Designing a minibinder against bacterial L-rhamnose mutarotase

A histidine on a strand of bacterial L-rhamnose mutarotase marks the site considered here. Its ring can both hydrogen-bond and pack against other side chains. Nearby lie strand phenylalanines and a valine, bordered by loops rich in charged residues.

The target sequence is: MKSMSPVGSVLKLRPNCYEEYKRRHDGLWPELADLMRENGINMVIYRFEDFIFCYGTAPSDEMWERVNRHSISQRWNEYMKDVLETDKEGKLIVHRLNQAFCFGDFP

The starting binder, 67 residues long, is: GLTLREQLKQLMDRAWRKSADVRQAGDEAGEDEFLALLAEYVAIYGNPDTSDAELEEQIRKTEAFVA

Structure prediction before any mutation:
């Protein structure tokens, strides 16, 4: 029954925005936290210079889609646009990462 | 002037911006090329003993991507 949908991604901070980025995550909106918890989301984020590397898991792609389409997630993404780089259309720039190796209980 | 590491960092900023255009265009091979440059960049910065020759080679590779 174990079905997991891992996602690795990288984003880039705007200049001098890491401390604000961290402050916002340390104060993660309770409604967003509840949404993620209700959908079985796990997430860890690491920083290297201005690059932000995220690894997350959900029980399925459907759970990711429900979270990602939810209005609170969309509002969070809008909120984060002044600390994360956006493309010419004003969308957050995100690259999916290839999984090179998996050991243990992580998918 | 800029050190080689500072030059490479500025190039990676430019590479990041081009990678957004590459992804928006649906160019999967170009996106994979960018991610390989990023992985190499992280490895170089994780090694404080990286030689000038290695830095210059990475600069040349990154310049080719952003050109």
């Amino acid at each position: 029954m174990k079905s997991m949908s891992p996602v690795g991604s990288v984003l880039k901070l705007r200049p001098n925005c890491y401390e604000e980025y961290k402050r916002r995550h340390d104060g993660l909106w309770p409604e967003l936290a509840d949404l993620m918890r209700e959908n079985g989301i796990n997430m860890v984020i690491y920083r290297f210079e201005d690059f932000i590397f995220c690894y997350g898991t959900a029980p399925s792609d459907e759970m990711w889609e429900r979270v990602n389409r939810h209005s609170i997630s969309q509002r969070w993404n809008e909120y984060m646009k002044d600390v994360l780089e956006t493309d010419k259309e004003g969308k957050l720039i995100v690259h999916r990462l290839n999984q090179a190796f998996c050991f243990g209980d992580f998918p | 002037g800029l050190t080689l590491r500072e030059q490479l960092k500025q190039l990676m900023d430019r590479a990041w911006r081009k990678s957004a255009d590459v992804r928006q265009a649906g160019d999967e091979a170009g996106e994979d090329e960018f991610l390989a440059l990023l992985a190499e960049y992280v490895a170089i910065y994780g090694n404080p003993d990286t030689s000038d020759a290695e830095l210059e080679e990475q600069i040349r590779k990154t310049e080719a991507f952003v050109a």

Every structure and every effect on binding described here is predicted by computer rather than measured.

The binder's first helix lays Trp16 across the target from Val10 to that histidine, His95. Its second helix runs from His95 to the target's Phe48, Phe51 and Phe53. Each mutant carries substitutions in the binder and is compared with the parent, the best design so far.

Glutamine in place of Arg23 is predicted to boost binding. The arginine, on the first helix, rests against target His95. Glutamine keeps that contact and adds a hydrogen bond to the backbone of target Val94, probably because its shorter, amide-tipped side chain suits the exposed strand. This mutant becomes the parent.

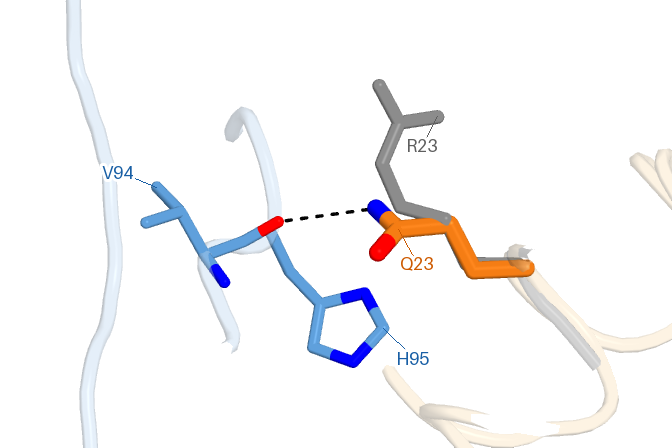
Glutamine (new, orange) replaces Arg23 (old, gray) beside target Val94 and His95 (blue). In every panel, a dashed line is a polar contact in that particular model; only those that persist from model to model count as bonds in the text.

Arginine in place of Gln24, with alanine in place of Gly46, leaves predicted binding about the same. In the parent, Gln24 on the first helix hydrogen-bonds to target Asp87. Arginine forms salt bridges with both Asp87 and Glu89 of that loop, while position 46 makes no lasting contact either way. The new charge pairs bring no evident benefit, and the parent stays.

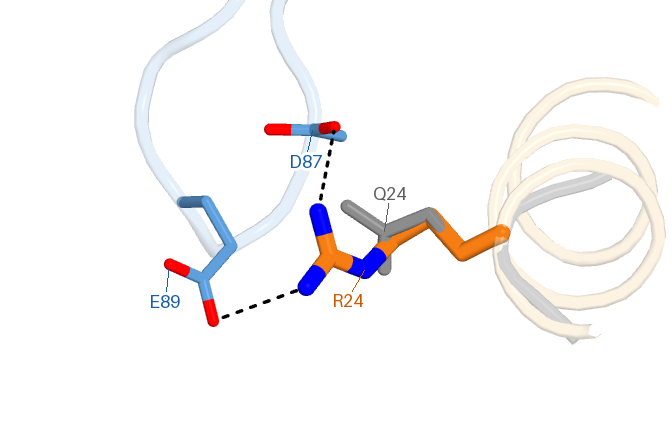
Arginine replaces Gln24 near target Asp87 and Glu89.

Arginine in place of Gln24, now with methionine in place of Tyr45, is predicted to stabilize the complex. The arginine pairs with target Asp87 and lies against Glu89 and the like-charged Lys88. On the second helix, methionine keeps tyrosine's contact with target Phe48 but not with Glu49, and binder Lys9 regains a salt bridge to target Asp50. Neither substitution can be credited alone, and both pass into the new parent.

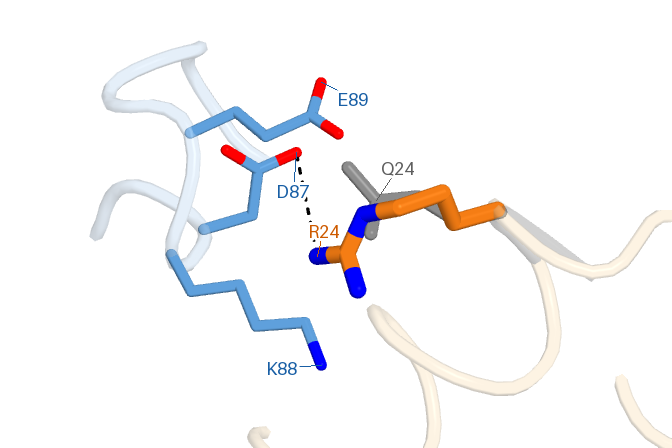
Arginine replaces Gln24 beside target Asp87, Lys88 and Glu89.

Alanine in place of Lys9 and lysine in place of Leu38 bring a large predicted loss. In the parent, Lys9 on the first helix pairs with target Asp50, and Leu38 on the second sits against target Val10, Phe51 and Phe53. The mutant cannot be placed reliably on the target, but the cost of burying a charge in that hydrophobic patch is a plausible cause.

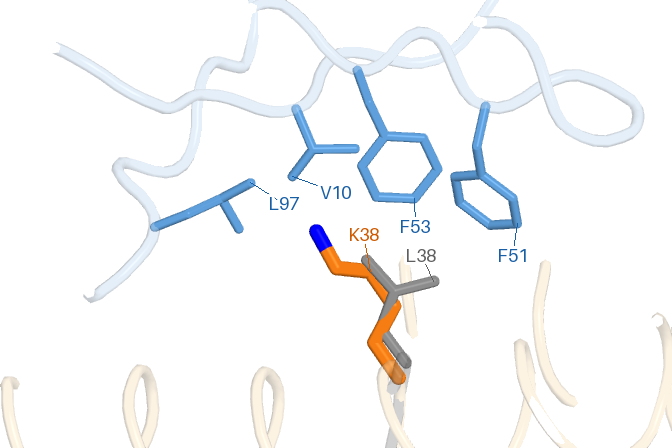
Lysine replaces Leu38, overlaid on the parent's pose, near target Val10, Phe51, Phe53 and Leu97.

With tyrosine in place of Asp21 and isoleucine in place of Glu31, the mutant is predicted to bind more weakly. Tyrosine gives up the first helix's salt bridge to target Lys88. Isoleucine, on the second helix, cannot make glutamate's hydrogen bond to target His95 and only grazes it. Binder Leu35 also leaves His95, and a new hydrogen bond there from Gln23 apparently does not compensate.

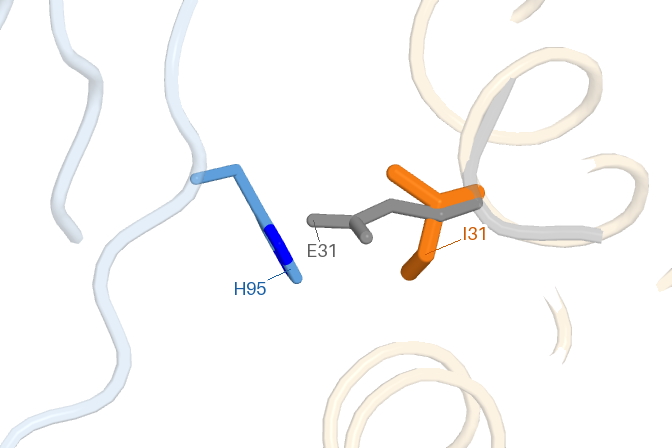
Isoleucine replaces Glu31 next to target His95.

Asparagine in place of Lys9 is predicted to diminish binding. The salt bridge to target Asp50 gives way to a hydrogen bond with neighboring Glu49, while binder Gln23 gains one to target His95. This acidic loop seems to prefer a positive partner to a neutral amide.

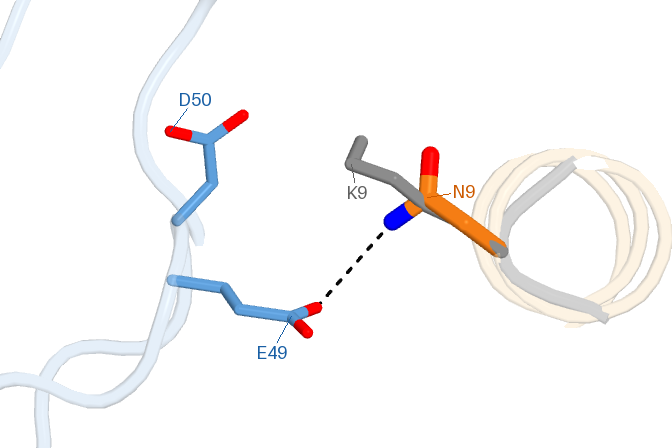
Asparagine replaces Lys9 near target Glu49 and Asp50.

Arginine in place of Met45 is predicted to destabilize the complex. Like methionine, it leans on target Phe48, and it adds packing and a salt bridge with Glu49. The contacts do not explain the result, a reminder that an extra salt bridge need not help.

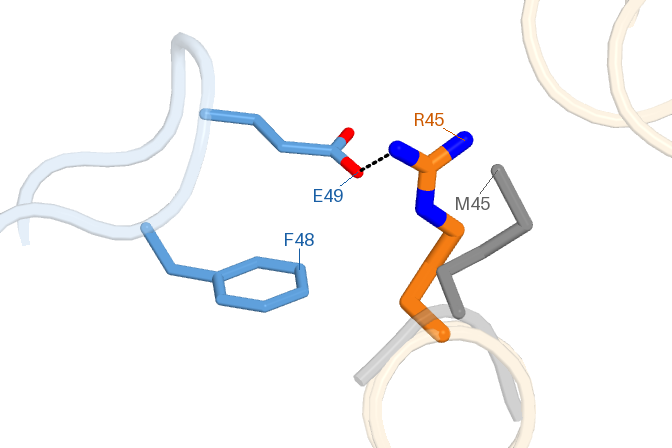
Arginine replaces Met45 beside target Phe48 and Glu49.

Asparagine in place of Leu38, together with glutamate in place of Gly46, is predicted to diminish binding sharply. No dependable bound arrangement emerges. Gly46, on the second helix, only brushes target Phe48, whereas Leu38 covers the hydrophobic patch, so the small polar asparagine is the likelier cause, though the pair does not prove it.

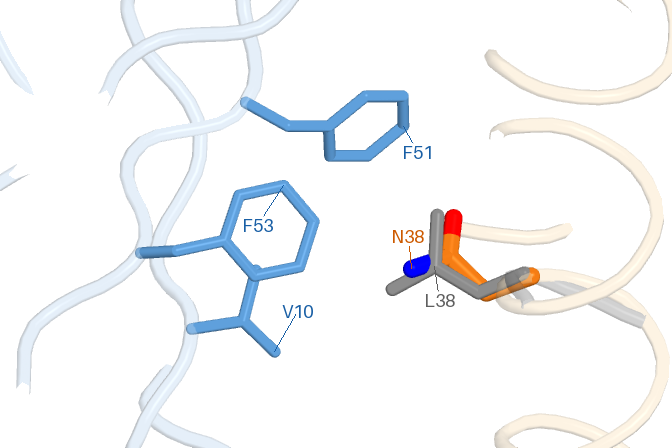
Asparagine replaces Leu38, overlaid on the parent's pose, near target Val10, Phe51 and Phe53.

Threonine in place of Met12 and arginine in place of Glu31 give a predicted loss. Threonine, on the first helix, settles against target Phe51, which methionine hardly reaches. Arginine still touches target His95 but hydrogen-bonds to the Arg96 backbone instead. Binder Trp16 trades packing for a hydrogen bond at target Glu85, and binder Gln23 and Leu35 gain contacts. Losing glutamate's bond to His95 may matter, but these mixed changes give no clear explanation.

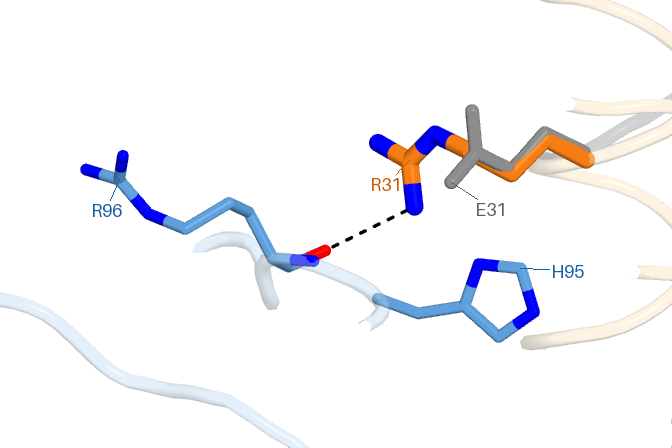
Arginine replaces Glu31 by target His95 and Arg96.

The mutant with glycine in place of Asp21 and glutamine in place of Leu38 is predicted to bind far more weakly. The salt bridge to target Lys88 disappears, and glutamine keeps target Phe51 but loses Val10 and Phe53. Binder Met12 moves against Phe51, while Glu31 stops packing against target His95. Poorer hydrophobic cover and glycine's tendency to loosen helices could both contribute.

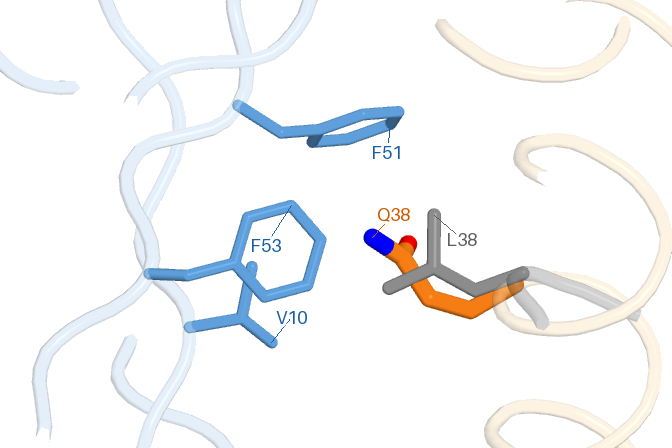
Glutamine replaces Leu38 near target Val10, Phe51 and Phe53.

Asparagine in place of Asp13, with phenylalanine in place of Trp16, is predicted to destabilize the complex greatly. The first helix's salt bridge to target Lys12 becomes a hydrogen bond, and the smaller ring no longer reaches target Val10 or His95. Binder Lys9 also loses target Asp50. Tryptophan's breadth probably matters, although its effect cannot be separated from that of the lost charge.

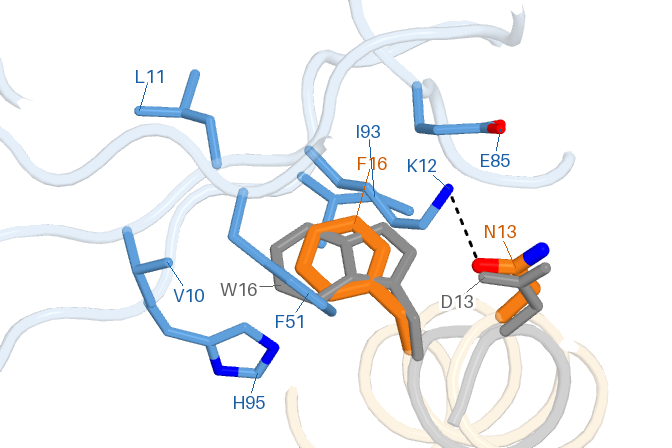
Phenylalanine replaces Trp16 and asparagine replaces Asp13 among target Val10, Leu11, Lys12, Phe51, Glu85, Ile93 and His95.

Tyrosine in place of Leu35 and arginine in place of Leu38 produce a large predicted loss. In the parent, these leucines meet target His95 and the hydrophobic patch, respectively. The mutant's placement is uncertain, so crowding by tyrosine and burial of arginine's charge are only possibilities.

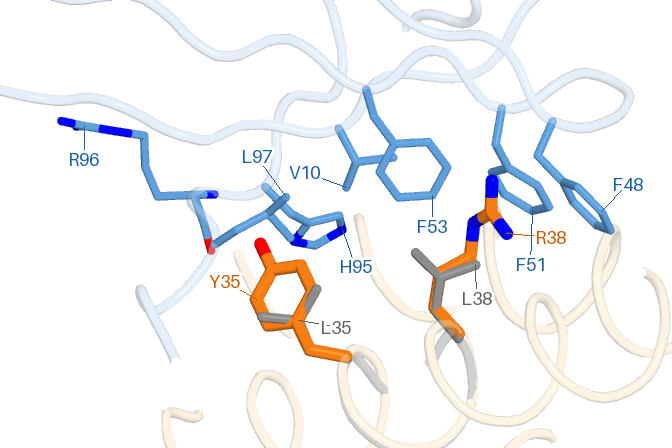
Arginine replaces Leu38 and tyrosine replaces Leu35, overlaid on the parent's pose, near target Val10, Phe51, Phe53 and His95.

Glutamate in place of Ala20, with serine in place of Glu31, is predicted to diminish binding severely. Alanine, on the first helix, fits against target Ile93. Glutamate keeps that contact but brings negative charge close to target Asp87, which loses its salt bridge to binder Arg24. Serine fails to hold target His95, and binder Trp16 comes off target Glu85. Repulsion and lost contact likely combine.

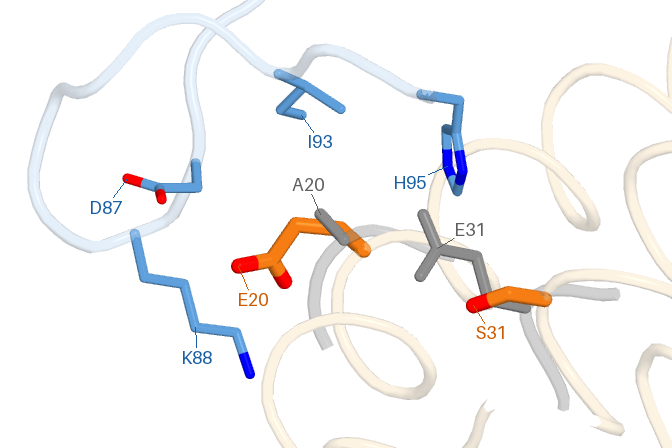
Glutamate replaces Ala20 and serine replaces Glu31 near target Asp87, Lys88, Ile93 and His95.

With phenylalanine in place of Gln23 and histidine in place of Tyr41, the mutant is predicted to bind much more weakly. Phenylalanine has no side-chain group to hydrogen-bond with the target's Val94 backbone and scarcely meets His95. Histidine, on the second helix, keeps tyrosine's hydrogen bond to target Glu49 but not its packing against Phe48, Glu49 and Phe51. Binder Leu38 also loses target Phe53, and binder Asp13 nears the like-charged target Asp50. Either substitution could be responsible.

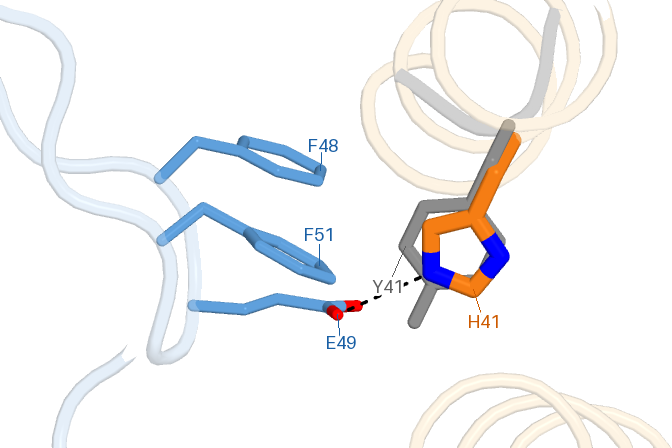
Histidine replaces Tyr41 beside target Phe48, Glu49 and Phe51.

Lysine in place of Asp13 is predicted to destabilize the complex. Aspartate pairs with target Lys12, whereas lysine hardly touches it, presumably because the charges repel. The disturbance spreads, with binder Lys9, Trp16 and Leu35 losing their respective contacts with target Asp50, Glu85 and His95.

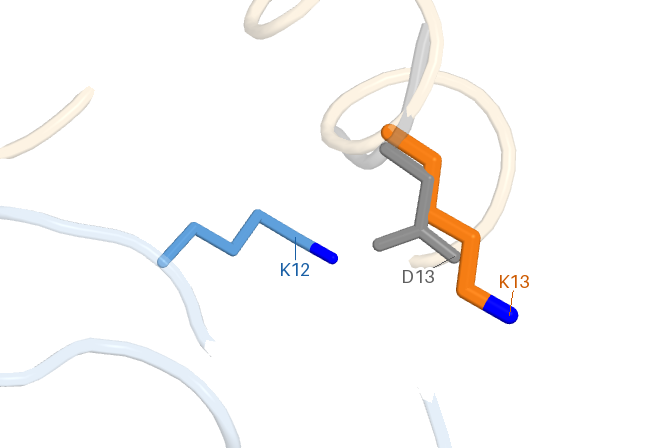
Lysine replaces Asp13 near target Lys12.

Asparagine in place of Leu35 and alanine in place of Val42 bring a large predicted loss. Asparagine leaves target His95 and merely skims Arg96 and Leu97, and binder Glu31 loses its packing against His95 too. Alanine, like valine, still touches target Phe48. This points toward position 35, though both substitutions thin the second helix's hydrophobic face.

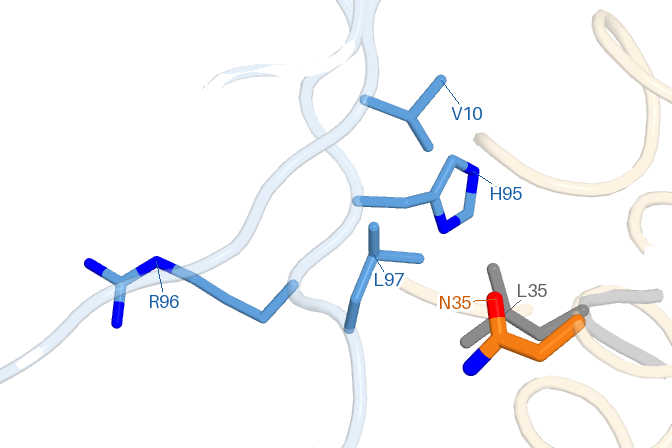
Asparagine replaces Leu35 near target Val10, His95, Arg96 and Leu97.

Arginine in place of Leu38, on its own, is predicted to diminish binding drastically. No trustworthy complex is found, as with lysine and asparagine here, and this time no second substitution shares the blame. Together with the glutamine mutant, this suggests that target Val10, Phe51 and Phe53 need a nonpolar partner.

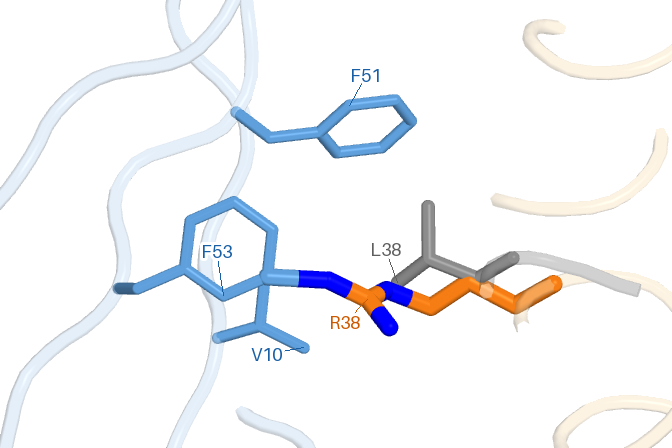
Arginine replaces Leu38, overlaid on the parent's pose, near target Val10, Phe51 and Phe53.

The best design carries glutamine in place of Arg23, arginine in place of Gln24 and methionine in place of Tyr45, and is predicted to bind far more tightly than the starting binder.

Its sequence is: GLTLREQLKQLMDRAWRKSADVQRAGDEAGEDEFLALLAEYVAIMGNPDTSDAELEEQIRKTEAFVA

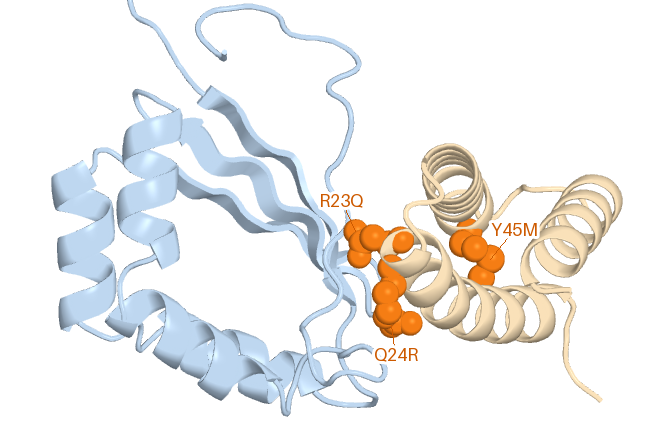
The final complex shows the target in pale blue and the binder in pale orange, with side chains that differ from the start as orange spheres.

The predictions favor a binder with a hydrophobic center. The clearest case is Leu38 against target Val10, Phe51 and Phe53. Paired substitutions also support the broad rings of Trp16 and Tyr41 and a small Ala20 against target Ile93. At position 45, beside target Phe48, methionine is preferred to arginine. Around target His95, the favored binder offers nonpolar Leu35, a hydrogen bond from Glu31, and Gln23 reaching the neighboring Val94 backbone.

At the rim, the predictions favor matched charges: binder Lys9 for target Asp50, binder Asp13 for target Lys12 and, less certainly, binder Asp21 and Arg24 for target Lys88 and Asp87. They argue against polar or charged side chains on the hydrophobic patch, smaller rings at positions 16 and 41, a positive charge at 13 or a negative one at 20, and against assuming that every added salt bridge is a gain.